The target is a DUF2867 domain-containing protein from Verminephrobacter aporrectodeae.

Target sequence: MDQNPEKKPSMAYGALPDNSMIREEGRDFSYVDTCTVLINRQDIANWELVAGFFHSTPKWFDFLAKLRDRVVWFFRLKTASGDPKRILPPYLPGQQIGFFQVIKLSDRGVLLGQDDKHLDFRTSLMMMPHPTGTVLAVSTAVETKNLLGRVYFAIVGPIHRWMVPVLLKGMVRVIEERALPPDFYANTK

Starting minibinder sequence: MSEMERRIERFVRKLNELAEEIVEFALEETGDVEGARFMARFNSQGISAVAAEMRGAPEKFSEELMEEAEELLRIAYEFFKEAFQ

Modelled complex:
Amino acid sequence: MDQNPEKKPSMAYGALPDNSMIREEGRDFSYVDTCTVLINRQDIANWELVAGFFHSTPKWFDFLAKLRDRVVWFFRLKTASGDPKRILPPYLPGQQIGFFQVIKLSDRGVLLGQDDKHLDFRTSLMMMPHPTGTVLAVSTAVETKNLLGRVYFAIVGPIHRWMVPVLLKGMVRVIEERALPPDFYANTK
Amino acid sequence: MSEMERRIERFVRKLNELAEEIVEFALEETGDVEGARFMARFNSQGISAVAAEMRGAPEKFSEELMEEAEELLRIAYEFFKEAFQ
């Protein structure tokens, strides 16, 4: 019997998982980080990762979204479509959710991202089995393509790194407590 | 020092100032001293790389490119101040 149960999930930084969808793309990202957390559930669907990701942003994520909207307008990047929190499953490859495109879905997780003239980014949400639940690994990968991309990432990268642990704590809560709006669960059959 | 070089130094200084304010805000919000120290080191490395690129070849930076970089930083400062301070 485990004599030291942790009441809350421990978060850890680590290497990009060997089976990560980011690795499957075969790209040389200039920046990669991974943060992991244990979720006390074993039957997590990939749509719960997508919905949980967009519903677990801290309040200062709105600052990043507003900053990105102004940068998108200023530098003619792709604009966001719709409110990410109102887009219901099922999610499909190619679908745009805010500034993220769903690139790939599988029973192991989800790959989100966007390519642009200044930078390309990926976020993977990967599930790994655990005896008492599921380990969720959130990885961020960025390739900057020019000076403006490098300036943008120098500004927002620190914020993203700070945000990831907060996001993960929110995802654990939302997924364990099934705390999405009821419409998300209406077609669970 | 040329005008572009002075412009680059002002830009790098302001970028460092913003990064420091973000770290201070994050520390105040979470109380995580080790996380804040890690973020500060990470930011310093990233900004140093951008600064080295700009300082190493100032002639490669057009007036338009510098104006875009400066406007990006101004936008970030403006939103950071409105959202958090």

All structures here are computed, and every verdict on binding comes from a predicted interface score rather than a measurement.

What happens when I22M/L73K puts methionine in the binder's first helix and lysine in its third? Predicted binding is improved. The binder shifts, and its residue 22 moves from the target's Ile159 to Ile155, which Lys73 also touches, as the leucine did. Binder Leu18 and Phe42 gain contacts while Asn43 and Glu68 lose some, so the benefit may come from the new seating as a whole. This variant becomes the parent sequence.

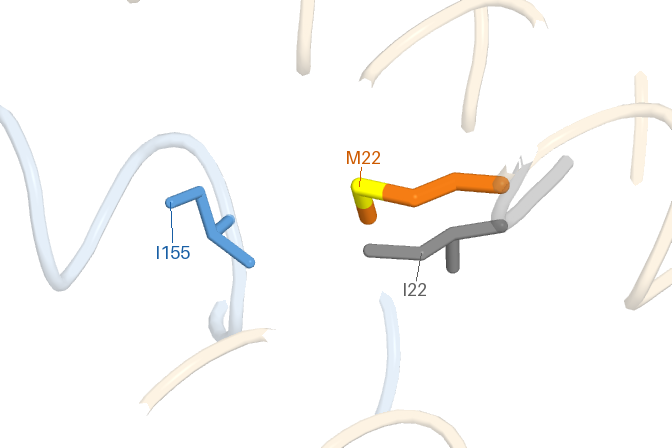
I22M beside target Ile155, with the old binder overlaid on the new pose; old side chains are gray, new ones orange and target residues blue. These views use one predicted model apiece and draw its polar contacts as dashes; the description keeps to bonds found in a majority of the models.

How does the binder fare when F38E/F42Q/F79T makes three phenylalanines in its second and third helices polar? It is superior by the score, and all three edits carry forward. Binder Phe79 lay against the target's Phe63, Leu64, Val156 and Ile159; Thr79 sits by Phe63, Lys66 and Leu67 and hydrogen-bonds to Arg70. Binder Glu38 and Gln42 touch less than the rings did, but the pose shifts and the first helix reaches target Trp60. Smaller side chains may permit this fit, though no edit can be credited alone.

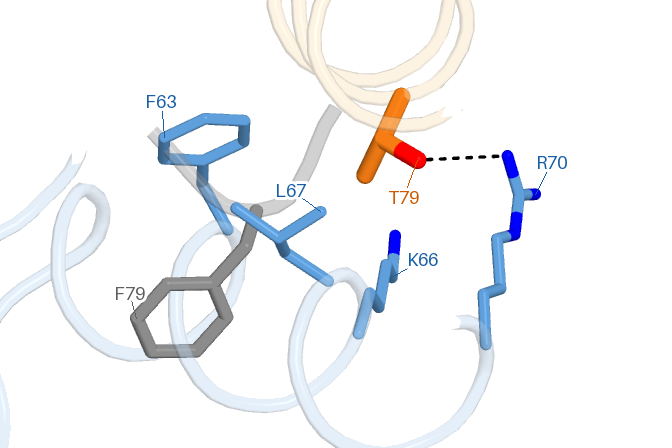
F79T with target Phe63, Lys66, Leu67 and Arg70, the old binder overlaid on the new pose.

What does T79V/E82W/A83F do near the end of the third helix? It is predicted to diminish binding. Binder Thr79 and Glu82 held the target's Arg70 through a hydrogen bond and a salt bridge, and their replacements make neither. Binder Phe83 reaches target Ile159 and Met163 in a shifted pose, but the first helix loses contacts. The added nonpolar surface apparently fails to repay these losses.

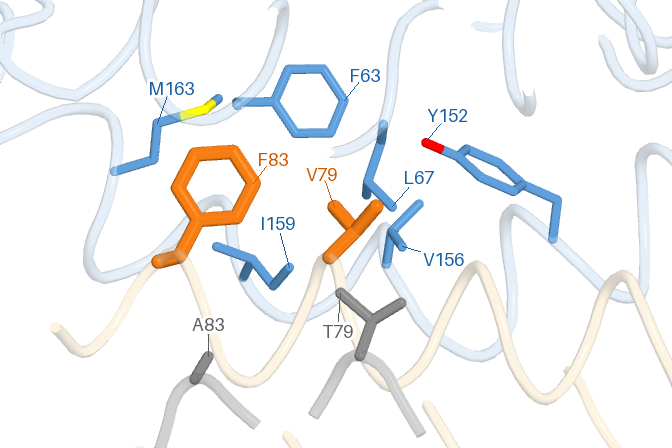
T79V/A83F with target Phe63, Leu67, Val156, Ile159 and Met163, the old binder overlaid on the new pose.

What about G35K/E53W/F84Y, spread over the second and third helices? Predicted binding is greatly reduced. Binder Trp53 rests on the target's Leu147 and Arg150 but cannot replace the glutamate's salt bridge to that arginine. Binder Tyr84 has no lasting contact, whereas phenylalanine lay against target Lys59, Trp60 and Phe63. Either loss could outweigh the packing that the new Lys35 finds on target Trp162.

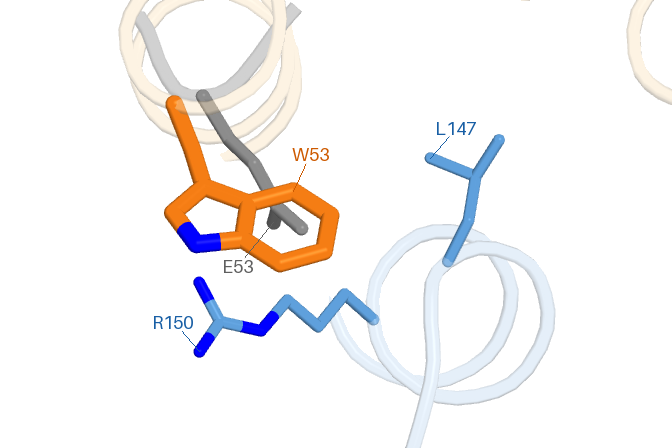
E53W beside target Leu147 and Arg150.

How do the conservative edits M54L/E68D/F84W, in the same two helices, compare with the parent sequence? The variant is far inferior by the score. Binder Leu54 meets target Leu147 more fully, but the shorter Asp68 no longer reaches target Phe75, and Trp84 gives up target Phe63. Binder Phe61, Leu72 and Ala76 also lose contacts, suggesting that length and shape matter even within a chemical class.

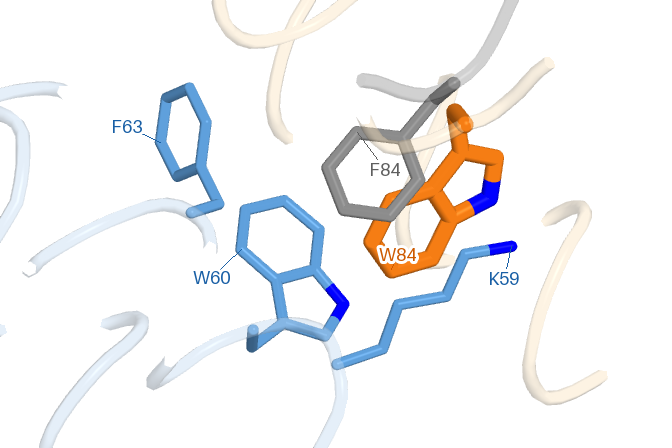
F84W beside target Lys59, Trp60 and Phe63.

What is the effect of E68I alone, in the third helix? Predicted binding is reduced. Isoleucine touches the target's Phe75 and Leu148 just as glutamate did, so the local contacts do not explain the result. Elsewhere, binder Asn43 gains hydrogen bonds to the target backbone while Phe61 and Leu72 lose packing. The branched side chain may unsettle its neighbours.

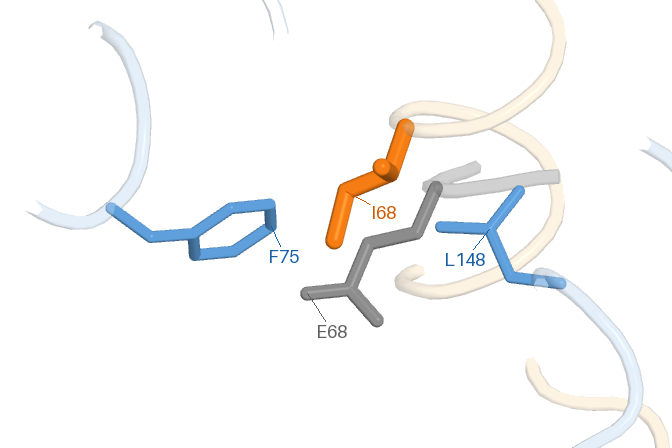
E68I beside target Phe75 and Leu148.

And if that edit is joined by one in each of the other helices, giving A26S/E53I/E68I? The combination is predicted to diminish binding sharply. The binder cannot be placed reliably, so its new contacts are unknown. In the parent sequence, Ala26 nestles against target Trp60 and Trp162, and Glu53 pairs with target Arg150. A hydroxyl beside those rings and a missing charge plausibly add to the cost of E68I.

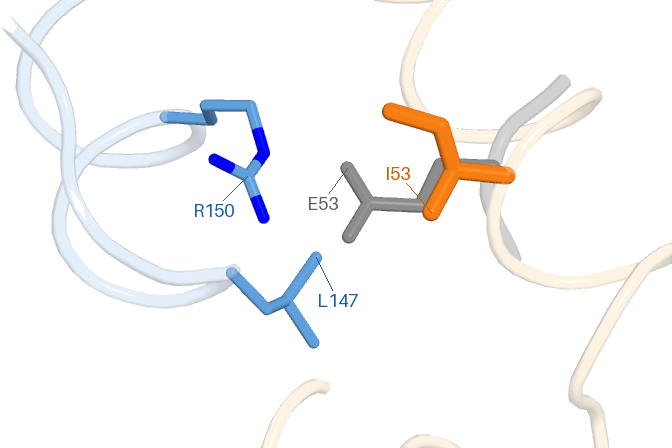
E53I with target Leu147 and Arg150, the variant overlaid on the earlier pose.

Where does L15I/D32T/E53M stand, with edits in the first helix, the following loop and the second helix? It is far inferior by the score, again with no trustworthy placement. Binder Leu15 had touched target Ile155, Asp32 had hydrogen-bonded to target Trp162, and Glu53 had paired with target Arg150. Every variant lacking Glu53 has fallen steeply, which points to its salt bridge, although other edits always accompany the loss.

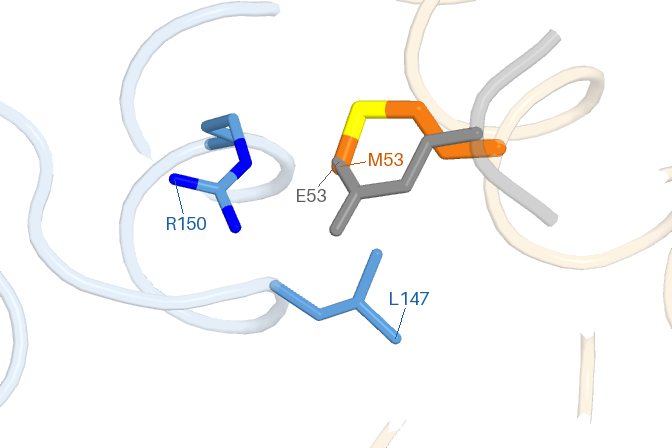
E53M with target Leu147 and Arg150, the variant overlaid on the earlier pose.

What comes of K73L, which returns a third-helix position to its starting residue? It is predicted to boost binding and joins the parent sequence. Binder Lys73 had no persistent target contact by this stage; leucine grazes target Ile155, and binder Gln42 picks up target Arg161. These are modest changes, so leucine may also help by supporting the packing of the binder's own helices.

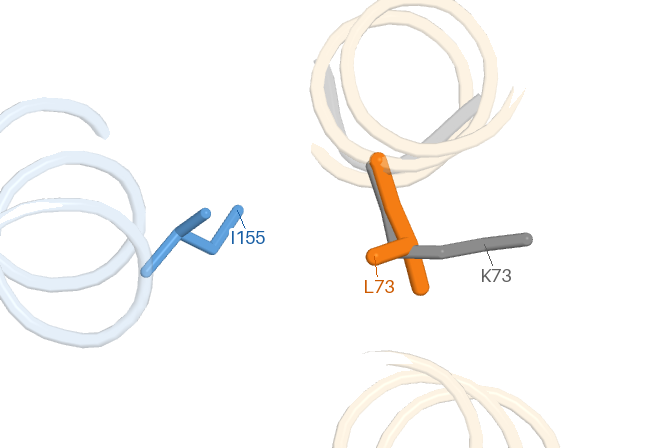
K73L beside target Ile155.

How does T30A/L72Y, shrinking a first-helix residue and enlarging a third-helix one, turn out? Predicted binding is reduced. Binder Tyr72 keeps the leucine's contacts with target Val71, Val151 and Tyr152 and adds Leu67 and Ile155, while Ala30 still meets target Trp162. However, binder Ala26, Ala76 and Phe84 lose contacts. A large ring bearing a hydroxyl may fit this nonpolar patch poorly despite touching more of it.

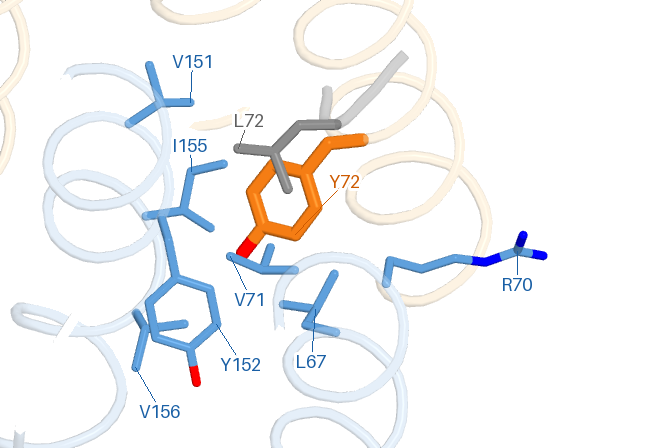
L72Y among target residues including Leu67, Val71, Val151, Tyr152 and Ile155.

What if each helix receives a larger side chain through A26Y/N43F/A69L? Predicted binding is essentially unchanged, and the parent sequence stays. Binder Phe43 extends from target Pro158 to Ile155 and Ile159, and Leu69 covers target Leu147, Leu148 and Val151, where alanine hardly reached. Binder Tyr26, though, only brushes target Trp60 and loses Trp162. Gains and losses appear to cancel.

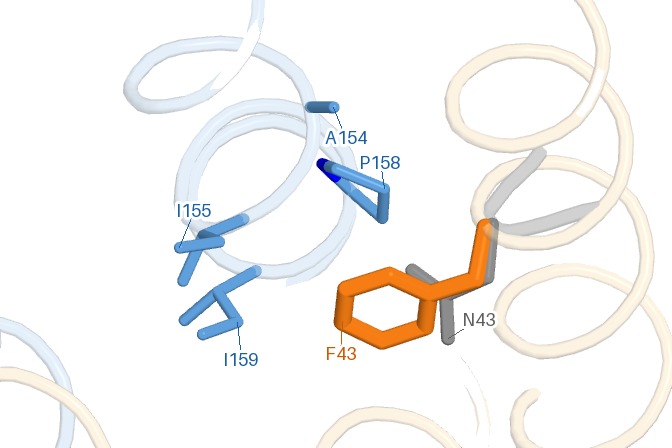
N43F beside target Ala154, Ile155, Pro158 and Ile159.

What follows from G35L/V50M/T79L in the second and third helices? Predicted binding is greatly reduced. Binder Leu35 gains packing on target Trp162, but Met50 keeps only Val151 of the valine's target partners, losing Arg150. Binder Leu79 retains the threonine's packing without its hydrogen bond to target Arg70, and the salt bridge from Glu82 disappears too. As in the variant containing T79V, depriving that arginine of polar partners is a likely cost.

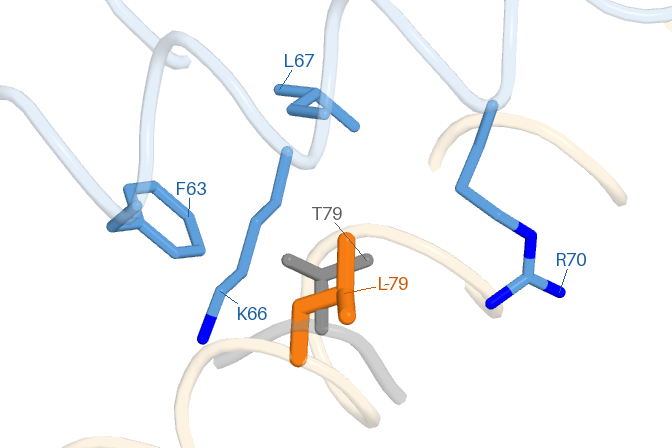
T79L beside target Phe63, Lys66, Leu67 and Arg70.

How does the binder respond to E71A in its third helix? The variant is about level by the score and is not carried forward. Alanine touches target Phe74 as glutamate did, and the only loss is between binder Phe84 and target Lys59. This particular carboxylate seems to contribute little.

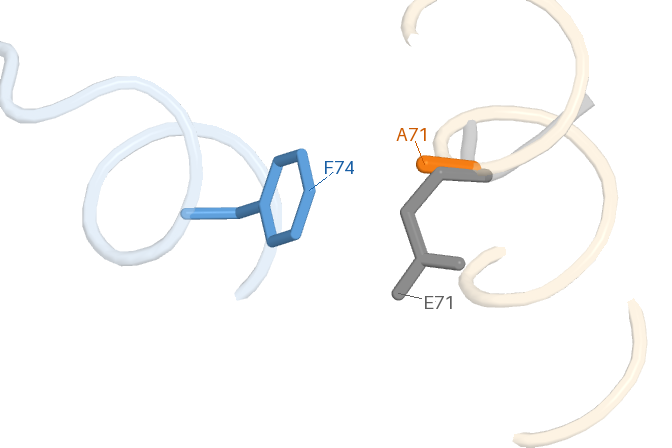
E71A beside target Phe74.

What do the nonpolar swaps M54L/I75F/A76I, in the second and third helices, produce? The variant is inferior by the score. Binder residue 54 keeps target Leu147, but Phe75 holds target Phe74 without Arg70, and Ile76 holds target Leu67 without Ile155. Both enlarged side chains reach fewer partners than before, suggesting little spare room along this face of the helix.

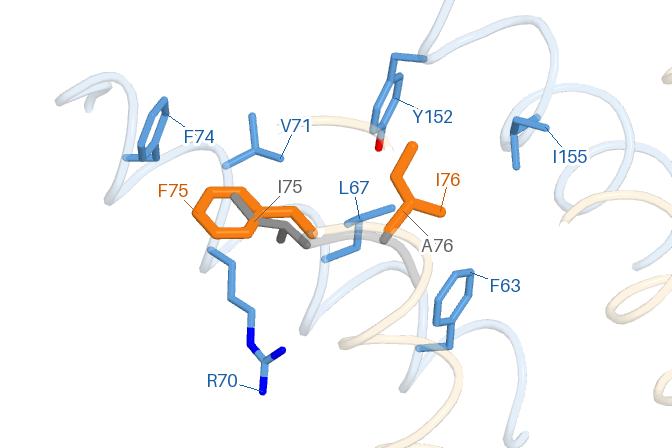
I75F/A76I among target residues including Leu67, Arg70, Phe74 and Ile155.

What happens with M22R/F80I, in the first and third helices? The pair is predicted to diminish binding greatly. Binder Arg22 keeps the methionine's contact with target Ile159, adds Pro158 and hydrogen-bonds to the backbone of Ile155. Binder residue 80 leaves target Trp60 and Phe63 for Ile159, and in the shifted pose binder Phe25 and Ala26 also lose Trp60. Both a charge in nonpolar surroundings and the retreat from that tryptophan could be responsible.

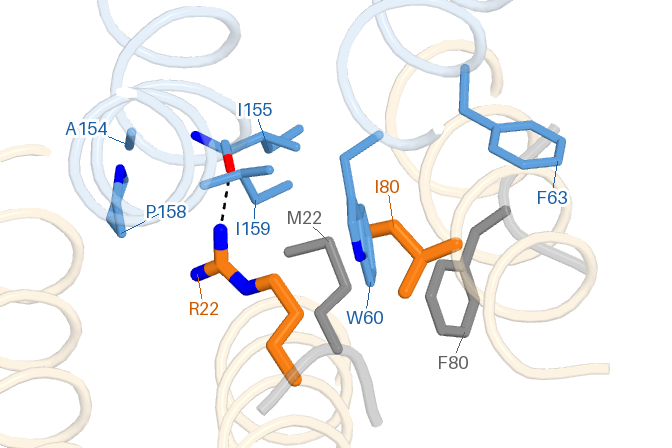
M22R/F80I with target Trp60, Phe63, Ile155, Pro158 and Ile159, the old binder overlaid on the new pose.

And what of M22I, which puts the starting residue back in the first helix? Predicted binding is improved, and the edit is kept. Binder Ile22 spans target Trp60 and Ile159, where methionine met only Ile159. Binder Asp32 hydrogen-bonds to target Trp162 and Glu38 gains a salt bridge to target Arg161, though binder Gln42 and Phe80 give up some packing. The compact, branched side chain seems to suit the present pose.

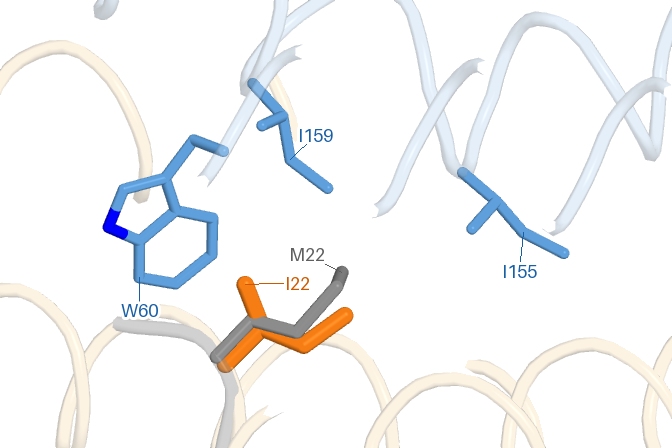
M22I beside target Trp60, Ile155 and Ile159.

How does G35S/F61G/A83P fare, altering the second helix, the next loop and the third helix? It is inferior by the score. Binder Ser35 merely skims target Trp162, as glycine did, but Gly61 loses the phenylalanine's contact with target Leu147. Binder Pro83 leaves target Phe63 and only grazes Lys66. Proline may also distort the end of the helix, since it lacks a backbone amide hydrogen.

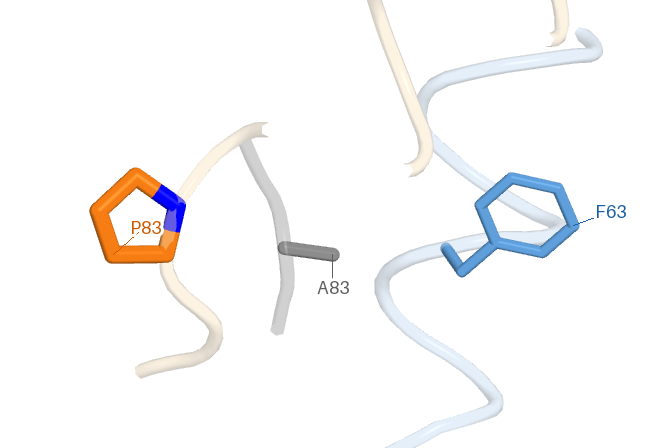
A83P beside target Phe63.

The best design overall is the parent sequence as it stands after M22I, far superior to the start by the score and with a confidently modelled interface: MSEMERRIERFVRKLNELAEEIVEFALEETGDVEGAREMARQNSQGISAVAAEMRGAPEKFSEELMEEAEELLRIAYETFKEAFQ

It differs from the start only by F38E/F42Q/F79T. I22M/L73K improves predicted binding at first, yet undoing each edit improves it later, which suggests that a residue's value depends on the pose around it.

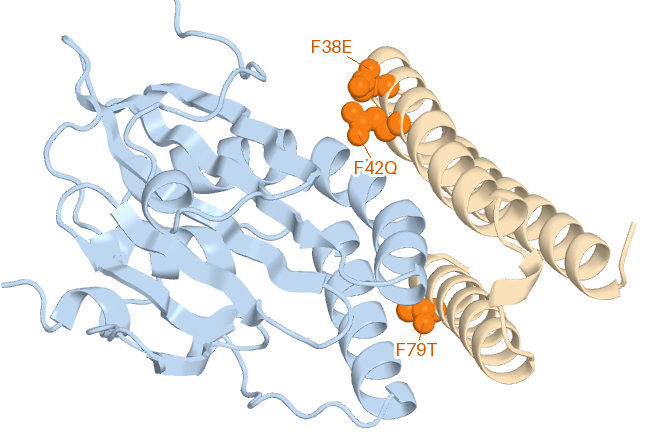
The final complex, with the target pale blue, the binder pale orange and the side chains that differ from the start as orange spheres.

Taken together, the predictions favor a binder that covers the target's nonpolar helical surface with closely fitted side chains. On the binder's first helix, Leu15 and Leu18 meet target Ile155, a branched Ile22 spans target Trp60 and Ile159, and a small Ala26 fits against target Trp60 and Trp162. Further along, binder Phe61 covers target Leu147, Leu72 sits among target Val71, Val151 and Tyr152, and the binder's Phe80 and Phe84 both reach target Phe63. Alanine appears sufficient at binder positions 76 and 83.

Around this core, the predictions favor polar partners for the target's basic residues: binder Glu53 for Arg150, Thr79 and Glu82 for Arg70, Glu38 for Arg161 and Glu29 for Lys59. Most of these roles are inferred from modelled contacts and combined edits. The predictions disfavor variants that trade the partners of target Arg70 or Arg150 for hydrophobic side chains, put a charge at binder position 22, replace binder Glu68 or Phe84, strip the ring from binder Phe61, or add bulk at binder positions 72, 75 and 76.